# Fitting a minibinder to a bacterial O-methyltransferase

A protein surface that mixes oily side chains with charged ones poses an awkward problem. A binder gains by shielding the oily parts from water, but any charge it buries along the way needs a partner. Here a helical minibinder of 92 residues faces such a surface on a bacterial O-methyltransferase, whose sequence may cover just one domain.

Target sequence: MMDHLSKNEWRDVEDFLSEVVIKADPALLAVSPAAEAAGMPAIEVAPTAGKFLMLLAKISGAKKVLEIGTLAGYSTIWLARGIPADGSVLTCEFLPEHAAVARKNLDRAGVGEKVEIRVGAALDTLAGLTGPFDFIFIDADKGNNVNYL

Starting binder: SMTMKEIAERIIELADSGDRQDMFELQATMAIVLLRDIREYASPEILEKLRKKMRRFLRNLKRSSDEFQVVLPFLKDLLPLYIEVEEERRRQ

Predicted structure:
Amino acid sequence: MMDHLSKNEWRDVEDFLSEVVIKADPALLAVSPAAEAAGMPAIEVAPTAGKFLMLLAKISGAKKVLEIGTLAGYSTIWLARGIPADGSVLTCEFLPEHAAVARKNLDRAGVGEKVEIRVGAALDTLAGLTGPFDFIFIDADKGNNVNYL
Amino acid sequence: SMTMKEIAERIIELADSGDRQDMFELQATMAIVLLRDIREYASPEILEKLRKKMRRFLRNLKRSSDEFQVVLPFLKDLLPLYIEVEEERRRQ
């Protein structure tokens, strides 16, 4: 235990909880550099939020997940980890270039076979989908919106 | 869909079910989410209540031989404070 006389309660609590939640993961750590190298904006969710998505999918028993907004695939990796081996994530990305980066990141993370990336405008993609989905994550405005059935 | 309150309640209900490490991480993740929201929006009165709960949590961590069991009581302490914060925000 660190000497608590020199630290405030906020820091000590957050340091402990963060250490439990955030662990080094080479596949996840590679996502931001790959995105940057491809000229993508650095707009991934925080590691805490990504892990929360995984755990929510897991406790809900989700098997068929929809994600709107793939970007470089950071949250997609977490979602894929939260579902069983026979589950699937369908993720929608507008730009083919972003989808290509995401595919590489997903394969590096070992979850590529669970994930289908659909490229195109979200409304057009949704029209062609066959539900139902057990869990839906929408990152349309950079917020963390979670809906599940 | 579920509210953050309902998600936290569900996590508390699941407590010791399933994989012990998974539940520990889920409880810690929920705690950090609630803690950050309380810190952002809470009145000074609610923040003082939170500070007391954080001191209890740190004391329990120091005294515990099993850190897996320390986070759930803290999560249970956070949820009522989160509800108070949400109620205050709705009145504004």

All structures and binding effects here are computed, not measured, and may be mistaken. Each design is made by editing the binder in the best design so far, and is compared with it.

## Design 1: Arg39Leu

In a word, the prediction for Arg39Leu is worse, and by a wide margin. Both side chains, on the binder's second helix, rest against the target's Trp10, while binder Leu50 loses its contact with that ring. So small a change in contacts hardly explains so large a drop. The starting binder stays.

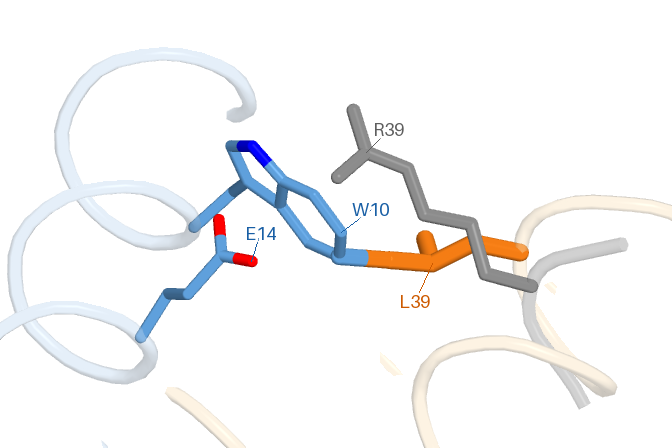
Arg39Leu near target Trp10 and Glu14, with the old side chain in gray, the new one in orange and target residues in blue. Only one of the repeated predictions is pictured each time, with dashes for its possible hydrogen bonds; some don't hold up in repeat predictions, and the text doesn't count them.

## Design 2: Tyr41Asn + Lys62Glu

If the binder takes on Tyr41Asn + Lys62Glu, its engagement will likely be preserved. Neither position, on the second and third helices respectively, holds a steady target contact before or after, which may be why even a charge reversal passes unnoticed. Binder Ser1 loses its hydrogen bond to target Asn147 at no evident cost. The pair is not kept.

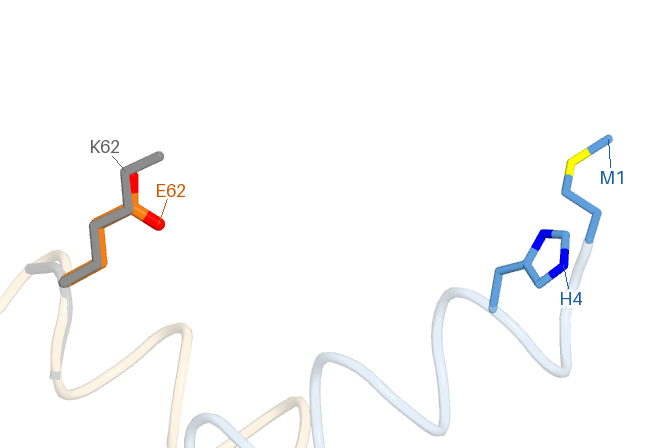
Lys62Glu, shown with target Met1 and His4.

## Design 3: Phe24Leu + Met54Leu

Phe24Leu + Met54Leu seems not to matter for predicted binding. On the second helix, Leu24 covers target Val20 as phenylalanine did. On the third, Leu54 keeps methionine's contacts with target Trp10 and Val13 and adds Glu9. Each swap trades one oily side chain for another doing much the same job, and neither carries forward.

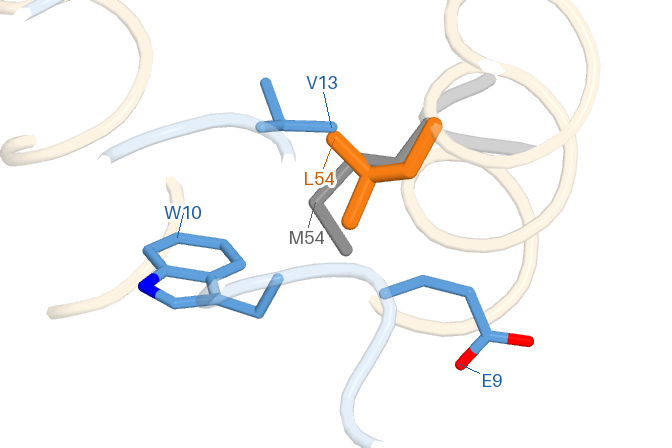
Met54Leu beside target Glu9, Trp10 and Val13.

## Design 4: Gly18His + Thr29Leu

In terms of predicted binding, Gly18His + Thr29Leu improves on the best design so far. Thr29, on the second helix, touches only target Phe52; leucine also reaches Val21, Thr48 and Lys51. Its longer, nonpolar side chain plausibly fills the space between these helical residues more completely.

In a binder loop, His18 meets target Ile59 where glycine made no steady contact, and binder Asp22 settles against target Leu55 and Lys58. Either edit could be responsible for the gain, and both carry forward.

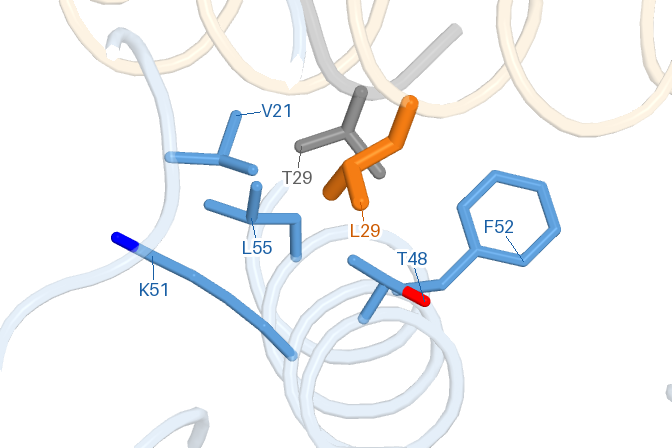
Thr29Leu among target Val21, Thr48, Lys51, Phe52 and Leu55.

## Design 5: Met54Gln

With Met54Gln, predicted binding goes up. Glutamine keeps the contact with target Val13 but lets go of Trp10, as do binder Leu35 and Leu50. Meanwhile, binder Arg36 gains a salt bridge to target Glu14 and a hydrogen bond to Thr48.

A polar side chain here may let the binder settle differently, trading contact around the tryptophan for polar pairing elsewhere. Gln54 joins His18 and Leu29 in the best design so far.

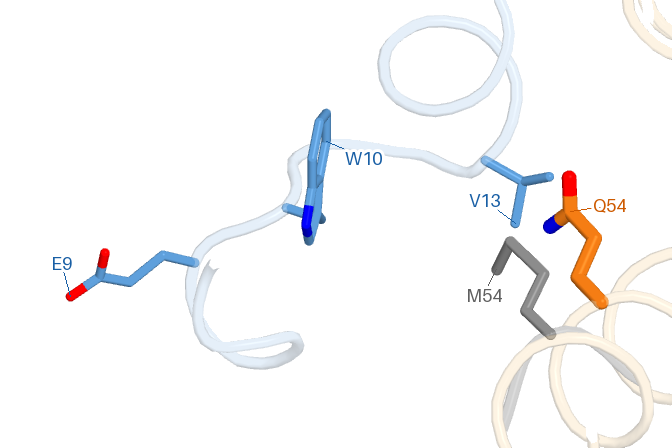
Met54Gln with target Glu9, Trp10 and Val13.

## Design 6: Ala31Ser

The one-word forecast for Ala31Ser is neutral. Both small side chains, on the second helix, only graze target Leu17, so the added hydroxyl probably has little to gain or disturb. Alanine stays.

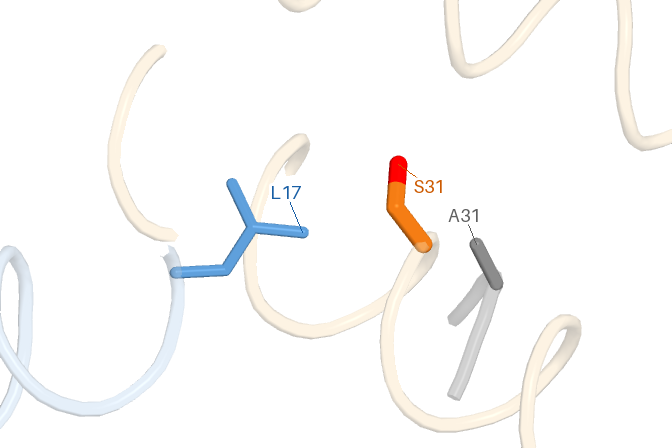
Ala31Ser next to target Leu17.

## Design 7: Leu29Val

Give the binder Leu29Val, and its grip will likely weaken. Valine still touches target Val21 and Phe52 but falls short of Thr48 and Lys51. Like the original threonine, it is short and branches close to the backbone, which suggests that this spot needs reach as well as oiliness. Leucine stays.

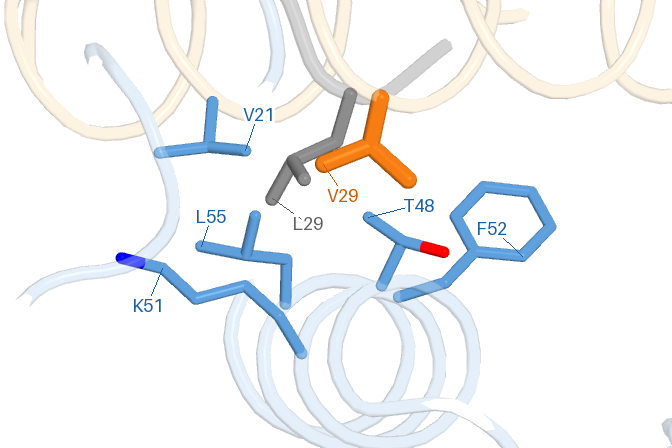
Leu29Val among target Val21, Thr48, Lys51, Phe52 and Leu55.

## Design 8: Met4Leu + Arg39Gly

Met4Leu + Arg39Gly appears to make no difference to modelled binding. On the first helix, position 4 loses a faint contact with target Phe52. Arg39, which by now forms salt bridges with target Asp12 and Glu14, gives way to a glycine that just brushes Trp10. Binder Gln54 gains a hydrogen bond to that tryptophan's backbone.

Those salt bridges look dispensable here, so the earlier drop with Leu39 may reflect leucine itself, or the different starting interface, more than the missing charge. Neither edit is kept.

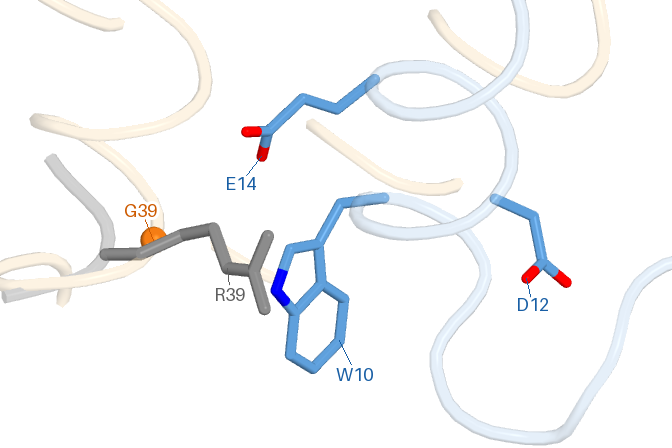
Arg39Gly near target Trp10, Asp12 and Glu14.

## Design 9: Ser1Trp

Ser1Trp is expected to leave the binder on par with the best design so far. At the start of the chain, serine hydrogen-bonds to Asn147 on a target strand. Tryptophan gives up that bond and lies against Asn147 and Ile138. The trade may be even, or this end may simply contribute little. Serine stays.

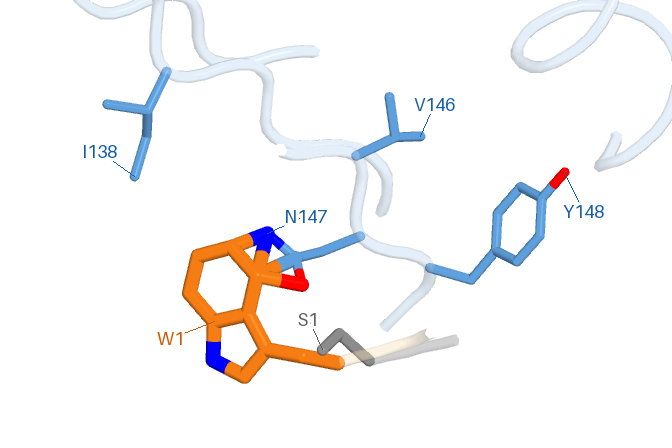
Ser1Trp with target Ile138, Val146, Asn147 and Tyr148.

## Design 10: Met2Leu + Ile32Tyr

With Met2Leu + Ile32Tyr, predicted binding goes down sharply. Position 2, near the chain's tip, loses only a light touch on target Val146 and Tyr148. On the second helix, Ile32 sits against target Glu14 and Leu17, and tyrosine extends further to Ser18, Ile22 and Thr48.

Yet binder Asp22, Glu25 and Val33 lose contact with target Leu55, Val21 and Phe52, respectively. The bulky ring may be levering the helix out of place, though its effect cannot be separated from that of Leu2. Both edits are dropped.

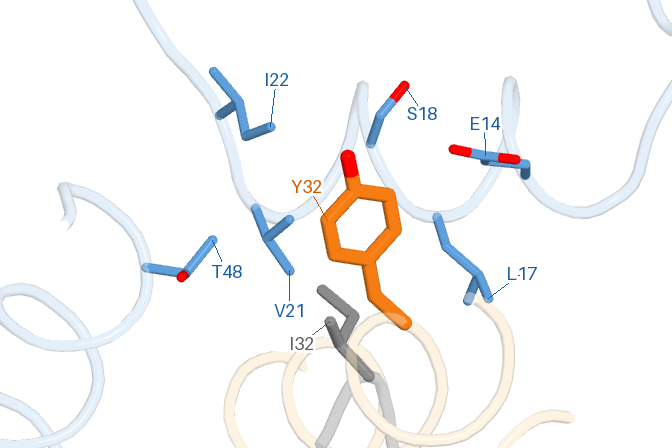
Ile32Tyr among target Glu14, Leu17, Ser18, Val21, Ile22 and Thr48.

## Design 11: Leu26Trp + Arg36His

Summed up in a word, Leu26Trp + Arg36His is predicted to be worse. Both sit on the second helix. Leu26 nestles among target Phe52, Leu55, Leu56 and Ile59, whereas tryptophan loses Phe52 and Leu56 and picks up Lys58, perhaps because it is too broad for the hollow.

His36 hydrogen-bonds to target Glu14 but lacks arginine's salt bridge and its bond to Thr48. Either change could cause the loss, and neither is kept.

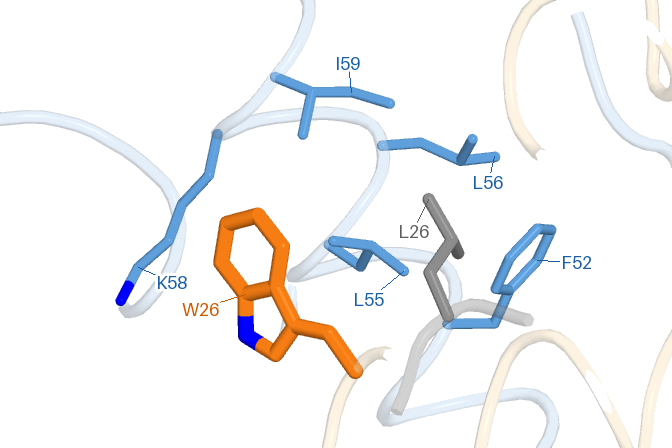
Leu26Trp against target Phe52, Leu55, Leu56, Lys58 and Ile59.

## Design 12: Arg10Lys + Ile32Arg

If the binder adopts Arg10Lys + Ile32Arg, its engagement will likely be impaired. Position 10, on the first helix, has no steady target contact either way. Arg32 keeps isoleucine's partners, reaches target Ser18, and forms a salt bridge with Glu14 and a hydrogen bond with Thr48.

Binder Arg36, however, loses its own bond to Thr48, so the arginines may be competing. As with tyrosine, a larger residue at 32 adds contacts in a design that fares worse. The pair is set aside.

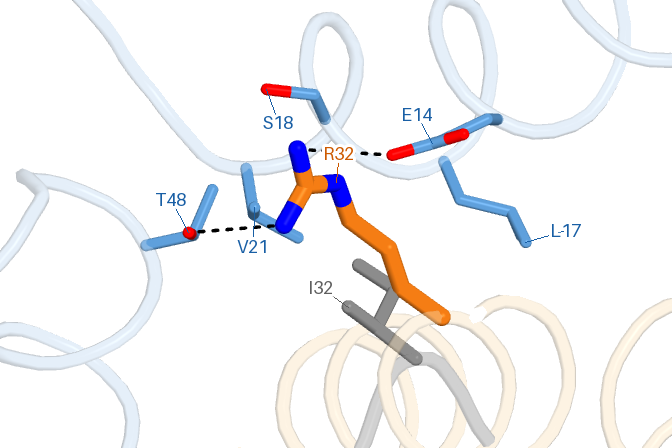
Ile32Arg among target Glu14, Leu17, Ser18, Val21 and Thr48.

## Design 13: Gln54Ile

Gln54Ile seems to hurt predicted binding. Isoleucine keeps target Val13 and adds Glu9 and Trp10, the same partners leucine had. Methionine and isoleucine both touch Trp10 and both trail glutamine, suggesting that oily contact here is unhelpful, although the contacts do not show why. Glutamine stays.

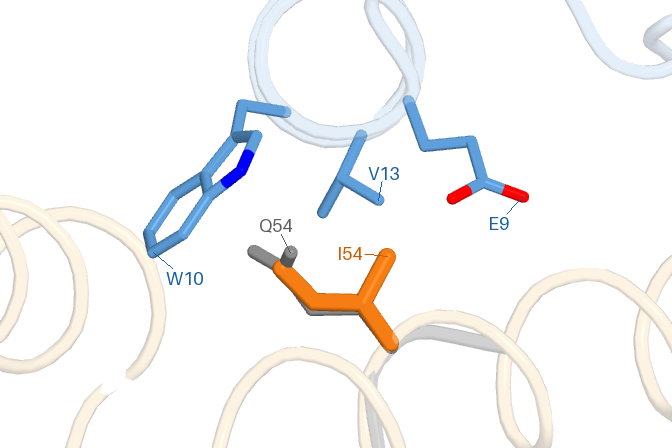
Gln54Ile beside target Glu9, Trp10 and Val13.

## Design 14: Ala31Val + Arg36Lys

For target binding, Ala31Val + Arg36Lys is predicted to match the best design so far. Val31 makes firmer contact with target Leu17, while binder Phe57 and Phe74 slip from target Phe16 and Val13. Lys36 loses the hydrogen bond to target Thr48 but keeps the Glu14 salt bridge, hinting that positive charge is the more useful feature. Neither edit carries forward.

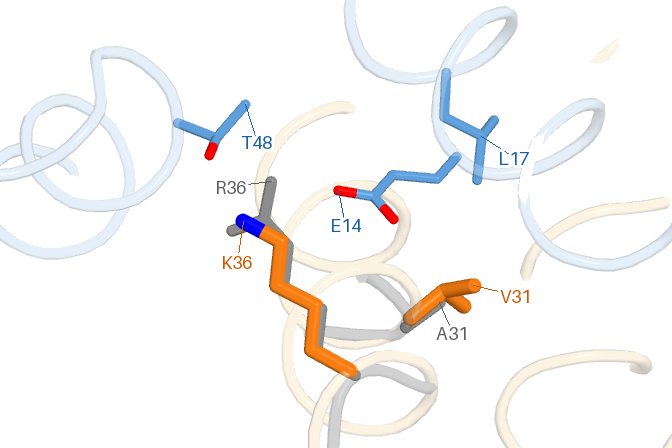
Arg36Lys and Ala31Val with target Glu14, Leu17 and Thr48, the old binder laid onto the new pose.

## Design 15: Met4Leu + Leu61Tyr

With Met4Leu + Leu61Tyr, predicted binding stays put. Leu4 again loses the faint touch on target Phe52. On the third helix, Tyr61 leans on target Phe16 just as leucine did, so an aromatic partner seems to offer nothing extra. The pair is not kept.

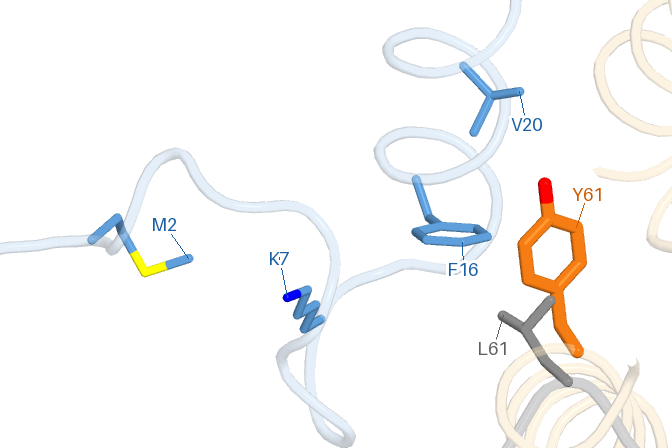
Leu61Tyr with target Met2, Lys7, Phe16 and Val20.

## Design 16: Leu14Phe + Leu35Arg

The computed verdict on Leu14Phe + Leu35Arg is much worse. On the first helix, position 14 loses its slight contact with target Ile59. On the second, Leu35 touches target Glu14; arginine adds a salt bridge to it, reaches Val13 and Trp10, and hydrogen-bonds to Trp10's backbone.

Elsewhere, binder Ile11 and Val33 lose target Phe52, and binder Glu25 loses target Val21. Either larger side chain might be displacing the binder from this oily patch. Both edits are dropped.

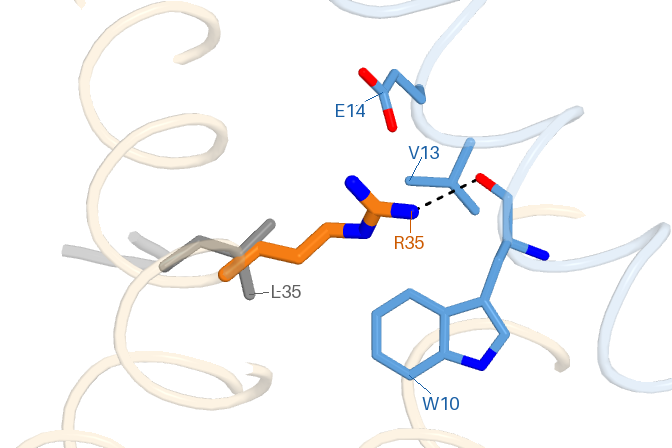
Leu35Arg near target Trp10, Val13 and Glu14.

## What this target asks of a binder

The best design overall is Design 5, carrying Gly18His + Thr29Leu + Met54Gln. It is predicted to bind far better than the starting binder, with a confidently modelled interface.

Final binder: SMTMKEIAERIIELADSHDRQDMFELQALMAIVLLRDIREYASPEILEKLRKKQRRFLRNLKRSSDEFQVVLPFLKDLLPLYIEVEEERRRQ

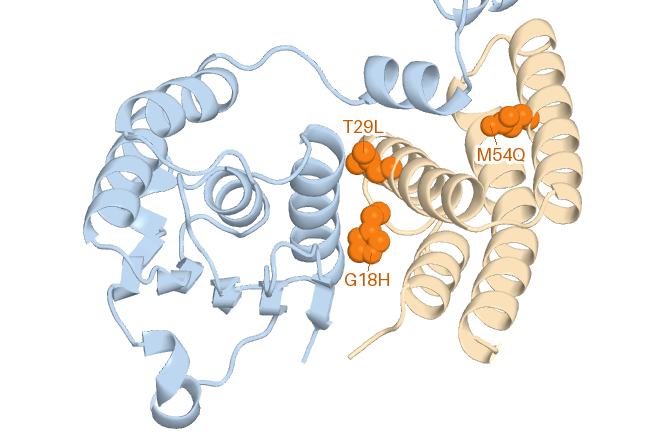
The whole final complex, with the target in pale blue, the binder in pale orange and the side chains that differ from the start as orange spheres.

The predictions favor medium-sized nonpolar side chains along the binder's second helix. Leu26, Leu29, Met30 and Val33 gather around target Phe52, and Ile32 covers target Leu17. Leucine's reach at 29 is the best-supported requirement, while His18, which touches target Ile59, was never tested alone. Binder Phe57, Leu58, Leu61 and Phe74 cover the patch formed by target Val13 and Phe16.

Around these oily contacts, the models favor glutamine at binder position 54 and a positive charge at 36, facing target Glu14. Binder Asp22 and Glu25 pair with target Lys58 and Lys51, though neither was varied. Positions 1, 4, 31 and 61 seem tolerant of the changes tried.

The predictions argue against shortening 29, making 54 oily again, or placing leucine at 39. Larger residues at 26, 32 and 35 also look risky, although each came with a second edit. Extra contacts alone appear to be a poor guide, especially when they come at the expense of the fit around target Phe52.